User: The target is L-2-amino-thiazoline-4-carboxylic acid hydrolase, from bacteria.

Target sequence: MKKFSKRKTNYTTEGQENLAKSALISQTRTNPYTWKFDYIKGKNNNEYTAIFKTCGICKLMNELNLTEYIPALCSLDYVMAEMNNTTFTREYTLASGGPYCDCHYNHRN

Starting minibinder: MTFEELKKVAEKVFSDYAKDKDDPKKLKQLVYVIMLMVLAQIFGNDDPMTAYATAKDEEEREELEEFMEKQFEKYLQ

Reply: All structures and outcomes here are computed predictions, with no experimental measurement behind them.

User: The binder's Asp20 hydrogen-bonds to the target's Tyr69 near the like-charged Glu68, and its Gln29 rests against the target's Leu66. Is Asp20→Val/Gln29→Trp predicted to be harmful or helpful?

Reply: Very harmful: the variant has no reliable predicted placement on the target. Valine cannot make that hydrogen bond and tryptophan may be too bulky, but either swap could be responsible.

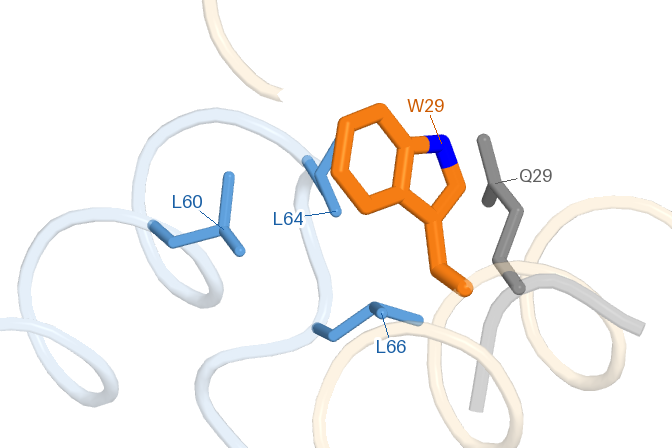
Gln29→Trp overlaid on the earlier pose near target Leu60, Leu64 and Leu66, with the old side chain gray, the new orange and target residues blue. Only one of the repeated predictions is pictured each time, with dashes for its possible hydrogen bonds; the text goes by what most predictions agree on, which may be fewer bonds.

User: The binder's Phe43 has no consistent target contact. Does Phe43→Tyr improve or worsen predicted binding?

Reply: Neither; it looks neutral. Tyrosine meets the target's Phe4, but that contact seems to add little, so Phe43 stays.

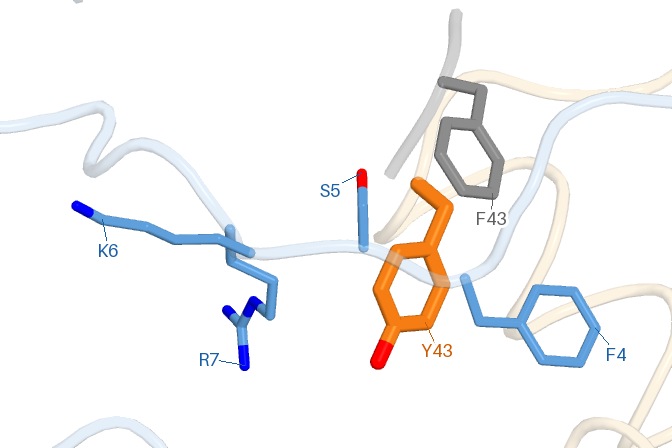
Phe43→Tyr with target Phe4, Ser5, Lys6 and Arg7.

User: The binder's Tyr52 lies against the target's Leu64. If I order Tyr52→Met, should I expect better or worse binding?

Reply: Far worse; the prediction no longer settles on a bound arrangement. A flexible methionine probably cannot replace the broad, rigid ring against that leucine.

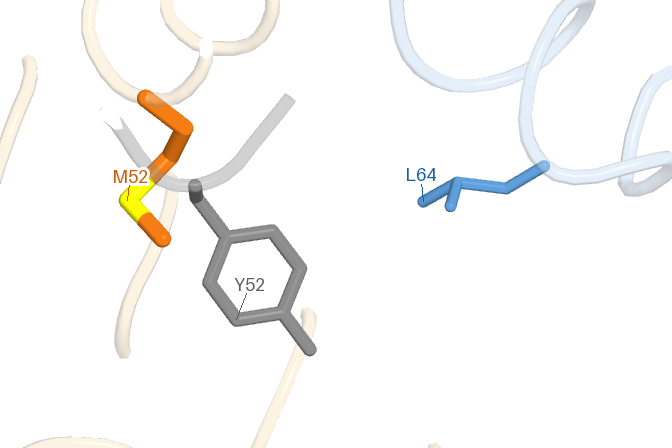
Tyr52→Met overlaid on the earlier pose beside target Leu64.

User: Gly44, in a binder loop, makes no lasting target contact. Does Gly44→Ala compromise predicted binding?

Reply: Yes, severely, leaving no convincing complex. Contacts don't explain this, though the loop may need a backbone shape that only glycine adopts easily.

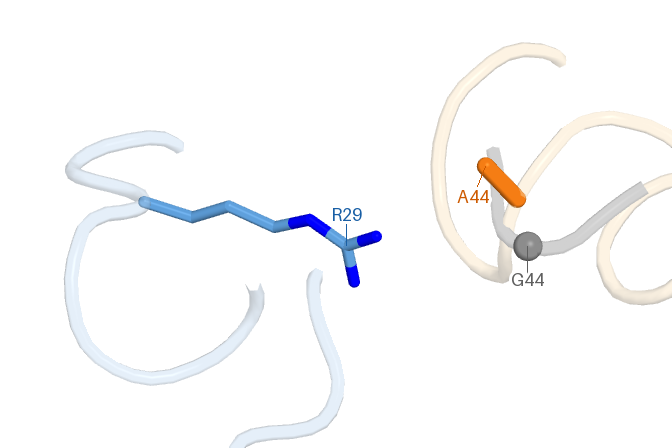
Gly44→Ala overlaid on the earlier pose near target Arg29.

User: In the binder's second helix, Ile34 and Met37 both touch the target's Leu73 and Leu76, and Met37 also meets its Trp35. Does Ile34→Ala/Met37→Leu do anything to binding?

Reply: Yes, it strengthens predicted binding, and this becomes the best design so far. Ala34 only grazes the two leucines, while Leu37 keeps Trp35 and Leu73. Less bulk may let the helix seat better, though the swaps' effects can't be separated.

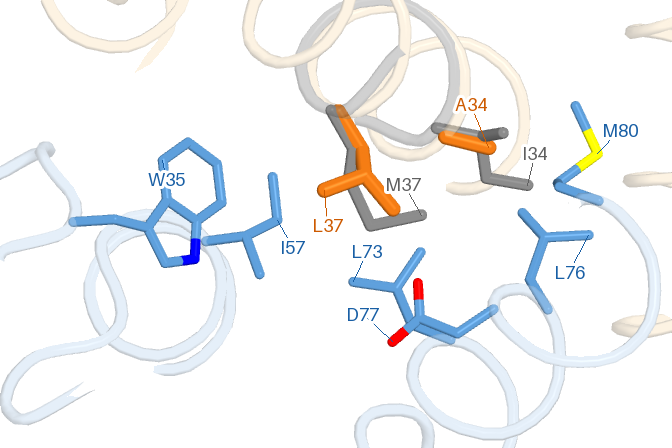
Ile34→Ala/Met37→Leu with target Trp35, Ile57, Leu73, Leu76, Asp77 and Met80.

User: In that design, Val9 touches the target's Val79, Lys21 forms a salt bridge with its Glu68, Tyr52 covers its Leu60 and Leu64, and Tyr75 meets its Phe4. Is Val9→Leu/Lys21→Asn/Tyr52→Met/Tyr75→Gln harmful or helpful?

Reply: Very harmful in the prediction, which finds no dependable fit. Tyr52→Met was already damaging alone and may suffice here, so the other swaps can't be judged.

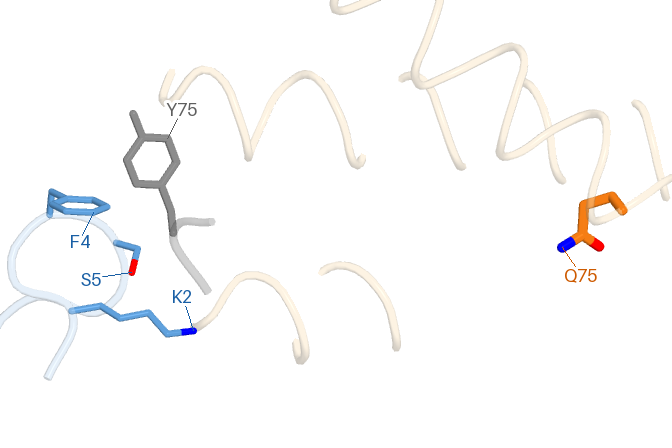
Tyr75→Gln overlaid on the earlier pose near target Lys2, Phe4 and Ser5.

User: The binder's Met49 nestles among the target's Tyr33, Trp35 and Ile57. Does Met49→Phe improve or worsen things?

Reply: It greatly worsens predicted binding, and the binder's position becomes uncertain. This pocket probably accommodates a slim, bendable chain better than a rigid ring.

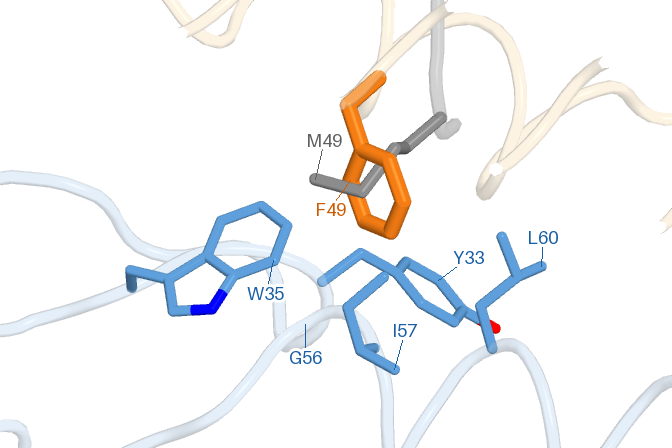
Met49→Phe with target Tyr33, Trp35, Gly56, Ile57 and Leu60.

User: The binder's Leu37 sits against the target's Trp35 and Leu73. Would Leu37→Ile bind better or worse than the best design so far?

Reply: Much worse, by prediction, with no trustworthy bound structure. Isoleucine is the same size but branches next to the backbone, which may crowd this site or strain the helix.

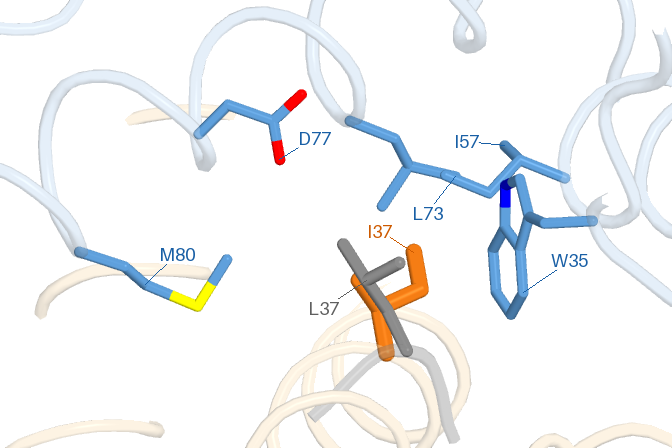
Leu37→Ile with target Trp35, Ile57, Leu73, Asp77 and Met80.

User: Starting again from that leucine, does Leu37→Lys compromise binding?

Reply: No, it's a predicted improvement and is carried forward. Lys37 runs along the target's Trp35, Ile57 and Leu73 and forms a salt bridge with its Asp77. The unbranched chain likely satisfies the greasy surroundings while delivering a charge to the acid.

Elsewhere, the binder's Gln41 now meets the target's Trp35, Tyr17 hydrogen-bonds to the backbone of the target's Glu68, and the backbone of Ile42 bonds to the target's Arg7.

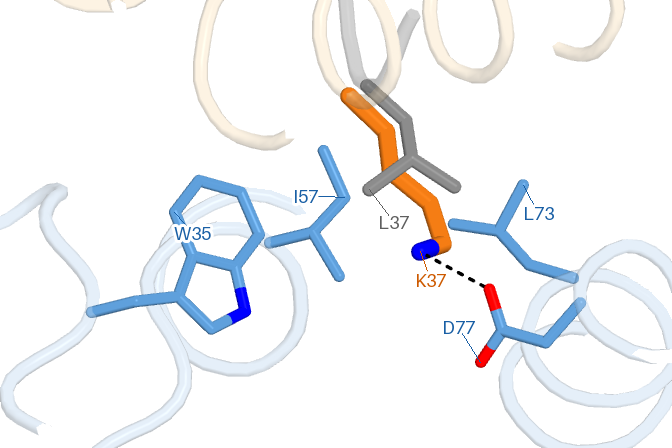
Leu37→Lys with target Trp35, Ile57, Leu73 and Asp77.

User: Besides that hydrogen bond, the binder's Tyr17 touches the target's Tyr69 and Ala72. Does Tyr17→Phe do anything?

Reply: Not really; it's predicted to be neutral, and Tyr17 stays. Phenylalanine keeps both ring contacts and adds the target's Pro71. The hydrogen bond and the binder's Lys21 salt bridge disappear, suggesting neither is essential.

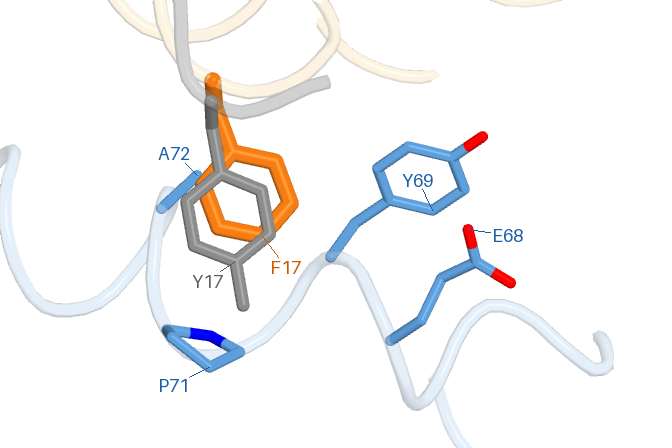
Tyr17→Phe with target Glu68, Tyr69, Pro71 and Ala72.

User: The binder's loop residue Asn45 only brushes the target's Lys2, Lys3 and Phe4. Is Asn45→Asp harmful or helpful?

Reply: Neither; the prediction is roughly unchanged, so Asn45 stays. Aspartate finds no stable partner despite the nearby lysines, perhaps because that end of the target is mobile.

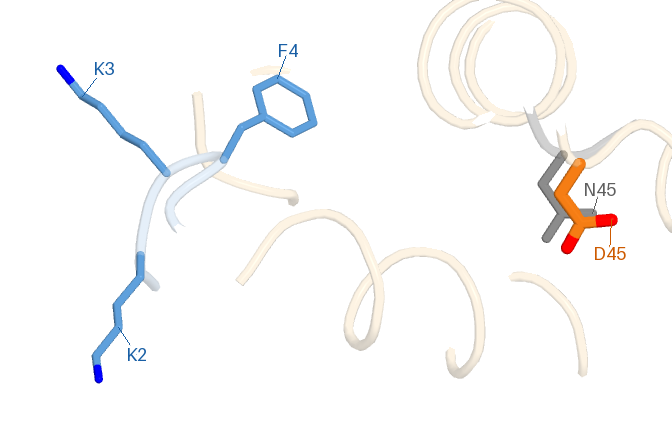
Asn45→Asp with target Lys2, Lys3 and Phe4.

User: The binder's Gln41 leans on the target's Trp35. Does Gln41→Asn improve or worsen binding?

Reply: It worsens predicted binding. Asparagine, one carbon shorter, apparently cannot reach the tryptophan. The neighboring Ile42 also loses its backbone bond to the target's Arg7, and new contacts elsewhere don't compensate.

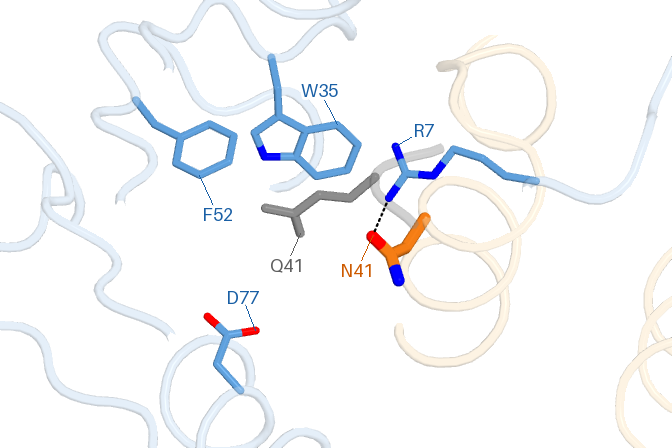
Gln41→Asn with target Arg7, Trp35, Phe52 and Asp77.

User: The binder's Leu36 skims the target's Leu60, and its Tyr75 touches the target's Phe4. Should I expect better or worse binding from Leu36→Arg/Tyr75→Ile?

Reply: Far worse; no credible complex is predicted. Arginine may put an unpaired charge beside a hydrophobic patch, or the loss of the tyrosine ring may matter. Neither swap is tested alone.

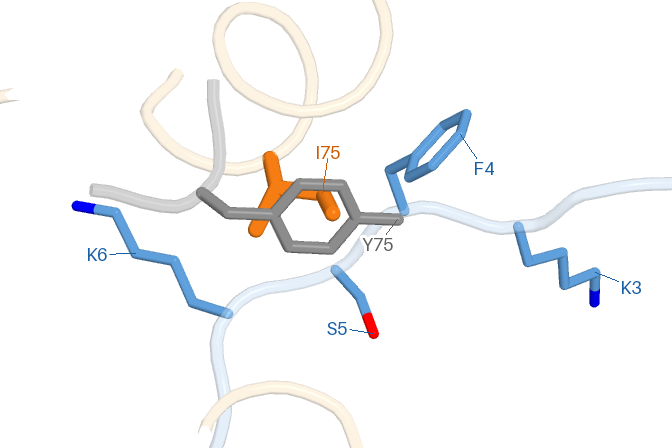
Tyr75→Ile overlaid on the earlier pose near target Lys3, Phe4, Ser5 and Lys6.

User: The binder's Ala53 sits against the target's Tyr33. Does Ala53→Met compromise binding?

Reply: Yes, predicted binding drops. Methionine keeps Tyr33 and reaches the target's Leu60 and Leu64, but the binder loses its Ile42 backbone bond and Lys21 salt bridge. The extra bulk may nudge it out of position.

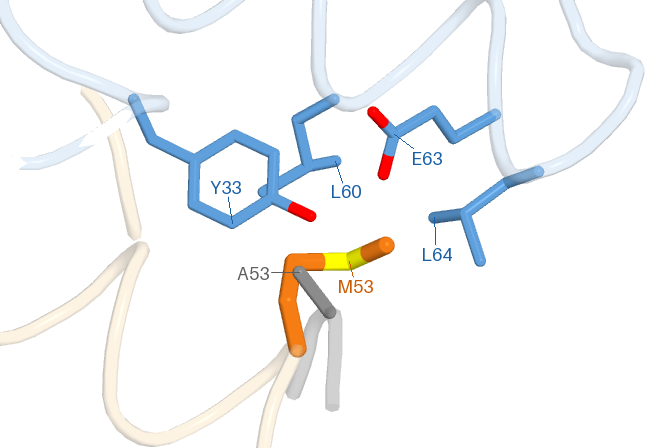
Ala53→Met with target Tyr33, Leu60, Glu63 and Leu64.

User: The binder's Asp46 and Thr50 both hydrogen-bond to the target's Asn31, while its last residues, Leu76 and Gln77, have no regular contact. Does Asp46→Glu/Thr50→Ile/Leu76→Glu/Gln77→Asn do anything?

Reply: Yes, it strengthens predicted binding and becomes the best design so far. Glu46 forms a salt bridge with the target's Arg29 and hydrogen-bonds to its Asn31 and Thr34. Ile50 lies against Asn31, and the binder's tail stays clear of the target. Glutamate's longer reach could help, but this variant isolates no single swap.

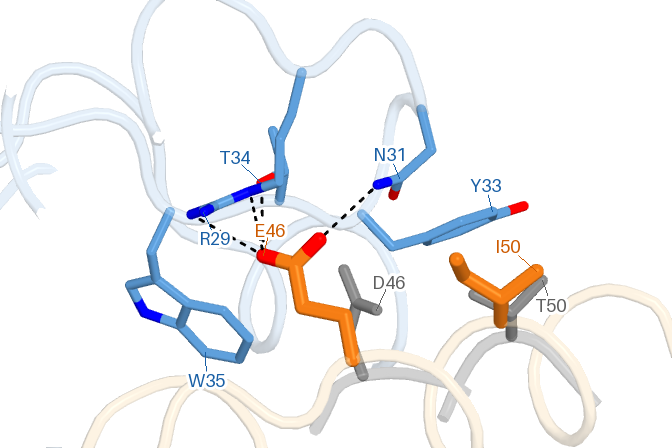
Asp46→Glu/Thr50→Ile with target Arg29, Asn31, Tyr33, Thr34 and Trp35.

User: With the binder's Glu46 engaging the target's Arg29, Asn31 and Thr34, is Glu46→Asp harmful or helpful?

Reply: Neither; it's predicted to be roughly neutral, and Glu46 stays. Aspartate keeps only the Asn31 hydrogen bond, so the salt bridge probably wasn't behind the previous gain. Of the remaining swaps, only Thr50→Ile touches the target, making it a plausible but unproven source.

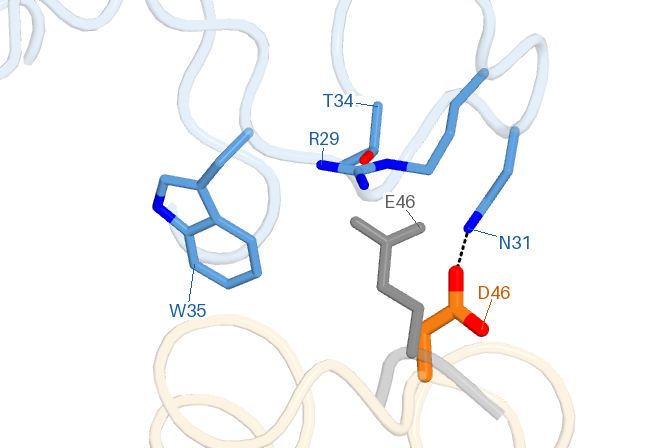
Glu46→Asp with target Arg29, Asn31, Thr34 and Trp35.

User: Which design is best overall?

Reply: The one carrying Ile34→Ala/Met37→Lys/Asp46→Glu/Thr50→Ile/Leu76→Glu/Gln77→Asn. It is predicted to bind far better than the starting design, and its interface is modelled with confidence.

Final sequence: MTFEELKKVAEKVFSDYAKDKDDPKKLKQLVYVAMLKVLAQIFGNEDPMIAYATAKDEEEREELEEFMEKQFEKYEN

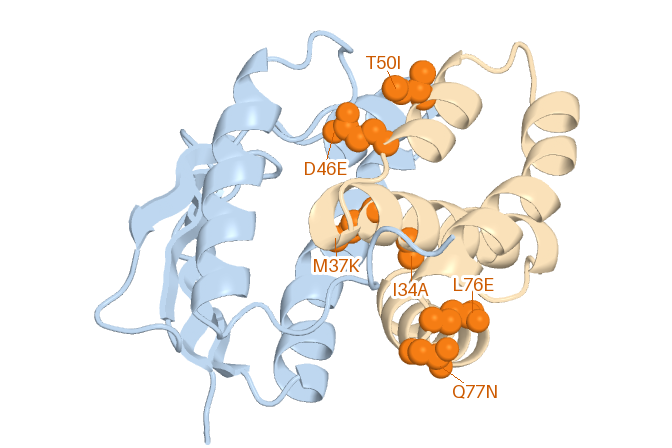
The whole final complex, with the target pale blue, the binder pale orange and side chains that differ from the start as orange spheres.

User: What does this target want from a binder?

Reply: The predictions favor a mostly hydrophobic face with a well-placed charge. The binder's Val13, Phe14, Tyr17, Leu30 and Val33 cover the target's helical surface around Ile57, Tyr69, Ala72 and Leu73, and either tyrosine or phenylalanine serves at 17. Binder position 37 does best with lysine, which crosses that surface to the target's Asp77.

Around the target's Tyr33 and Trp35, the predictions favor glutamine's reach at binder position 41, flexible methionine at 49 and small alanine at 53. They also favor tyrosine at 52, against the target's Leu60 and Leu64, and glycine in the loop at 44. Either acid works at 46, while Ala34 and Ile50 are supported only in combination with other swaps.

The changes to avoid in the binder are branching near the backbone at 37, shortening 41, replacing Gly44, a rigid ring at 49, losing the ring at 52 and adding bulk at 53. Extra contacts alone don't guarantee a better prediction.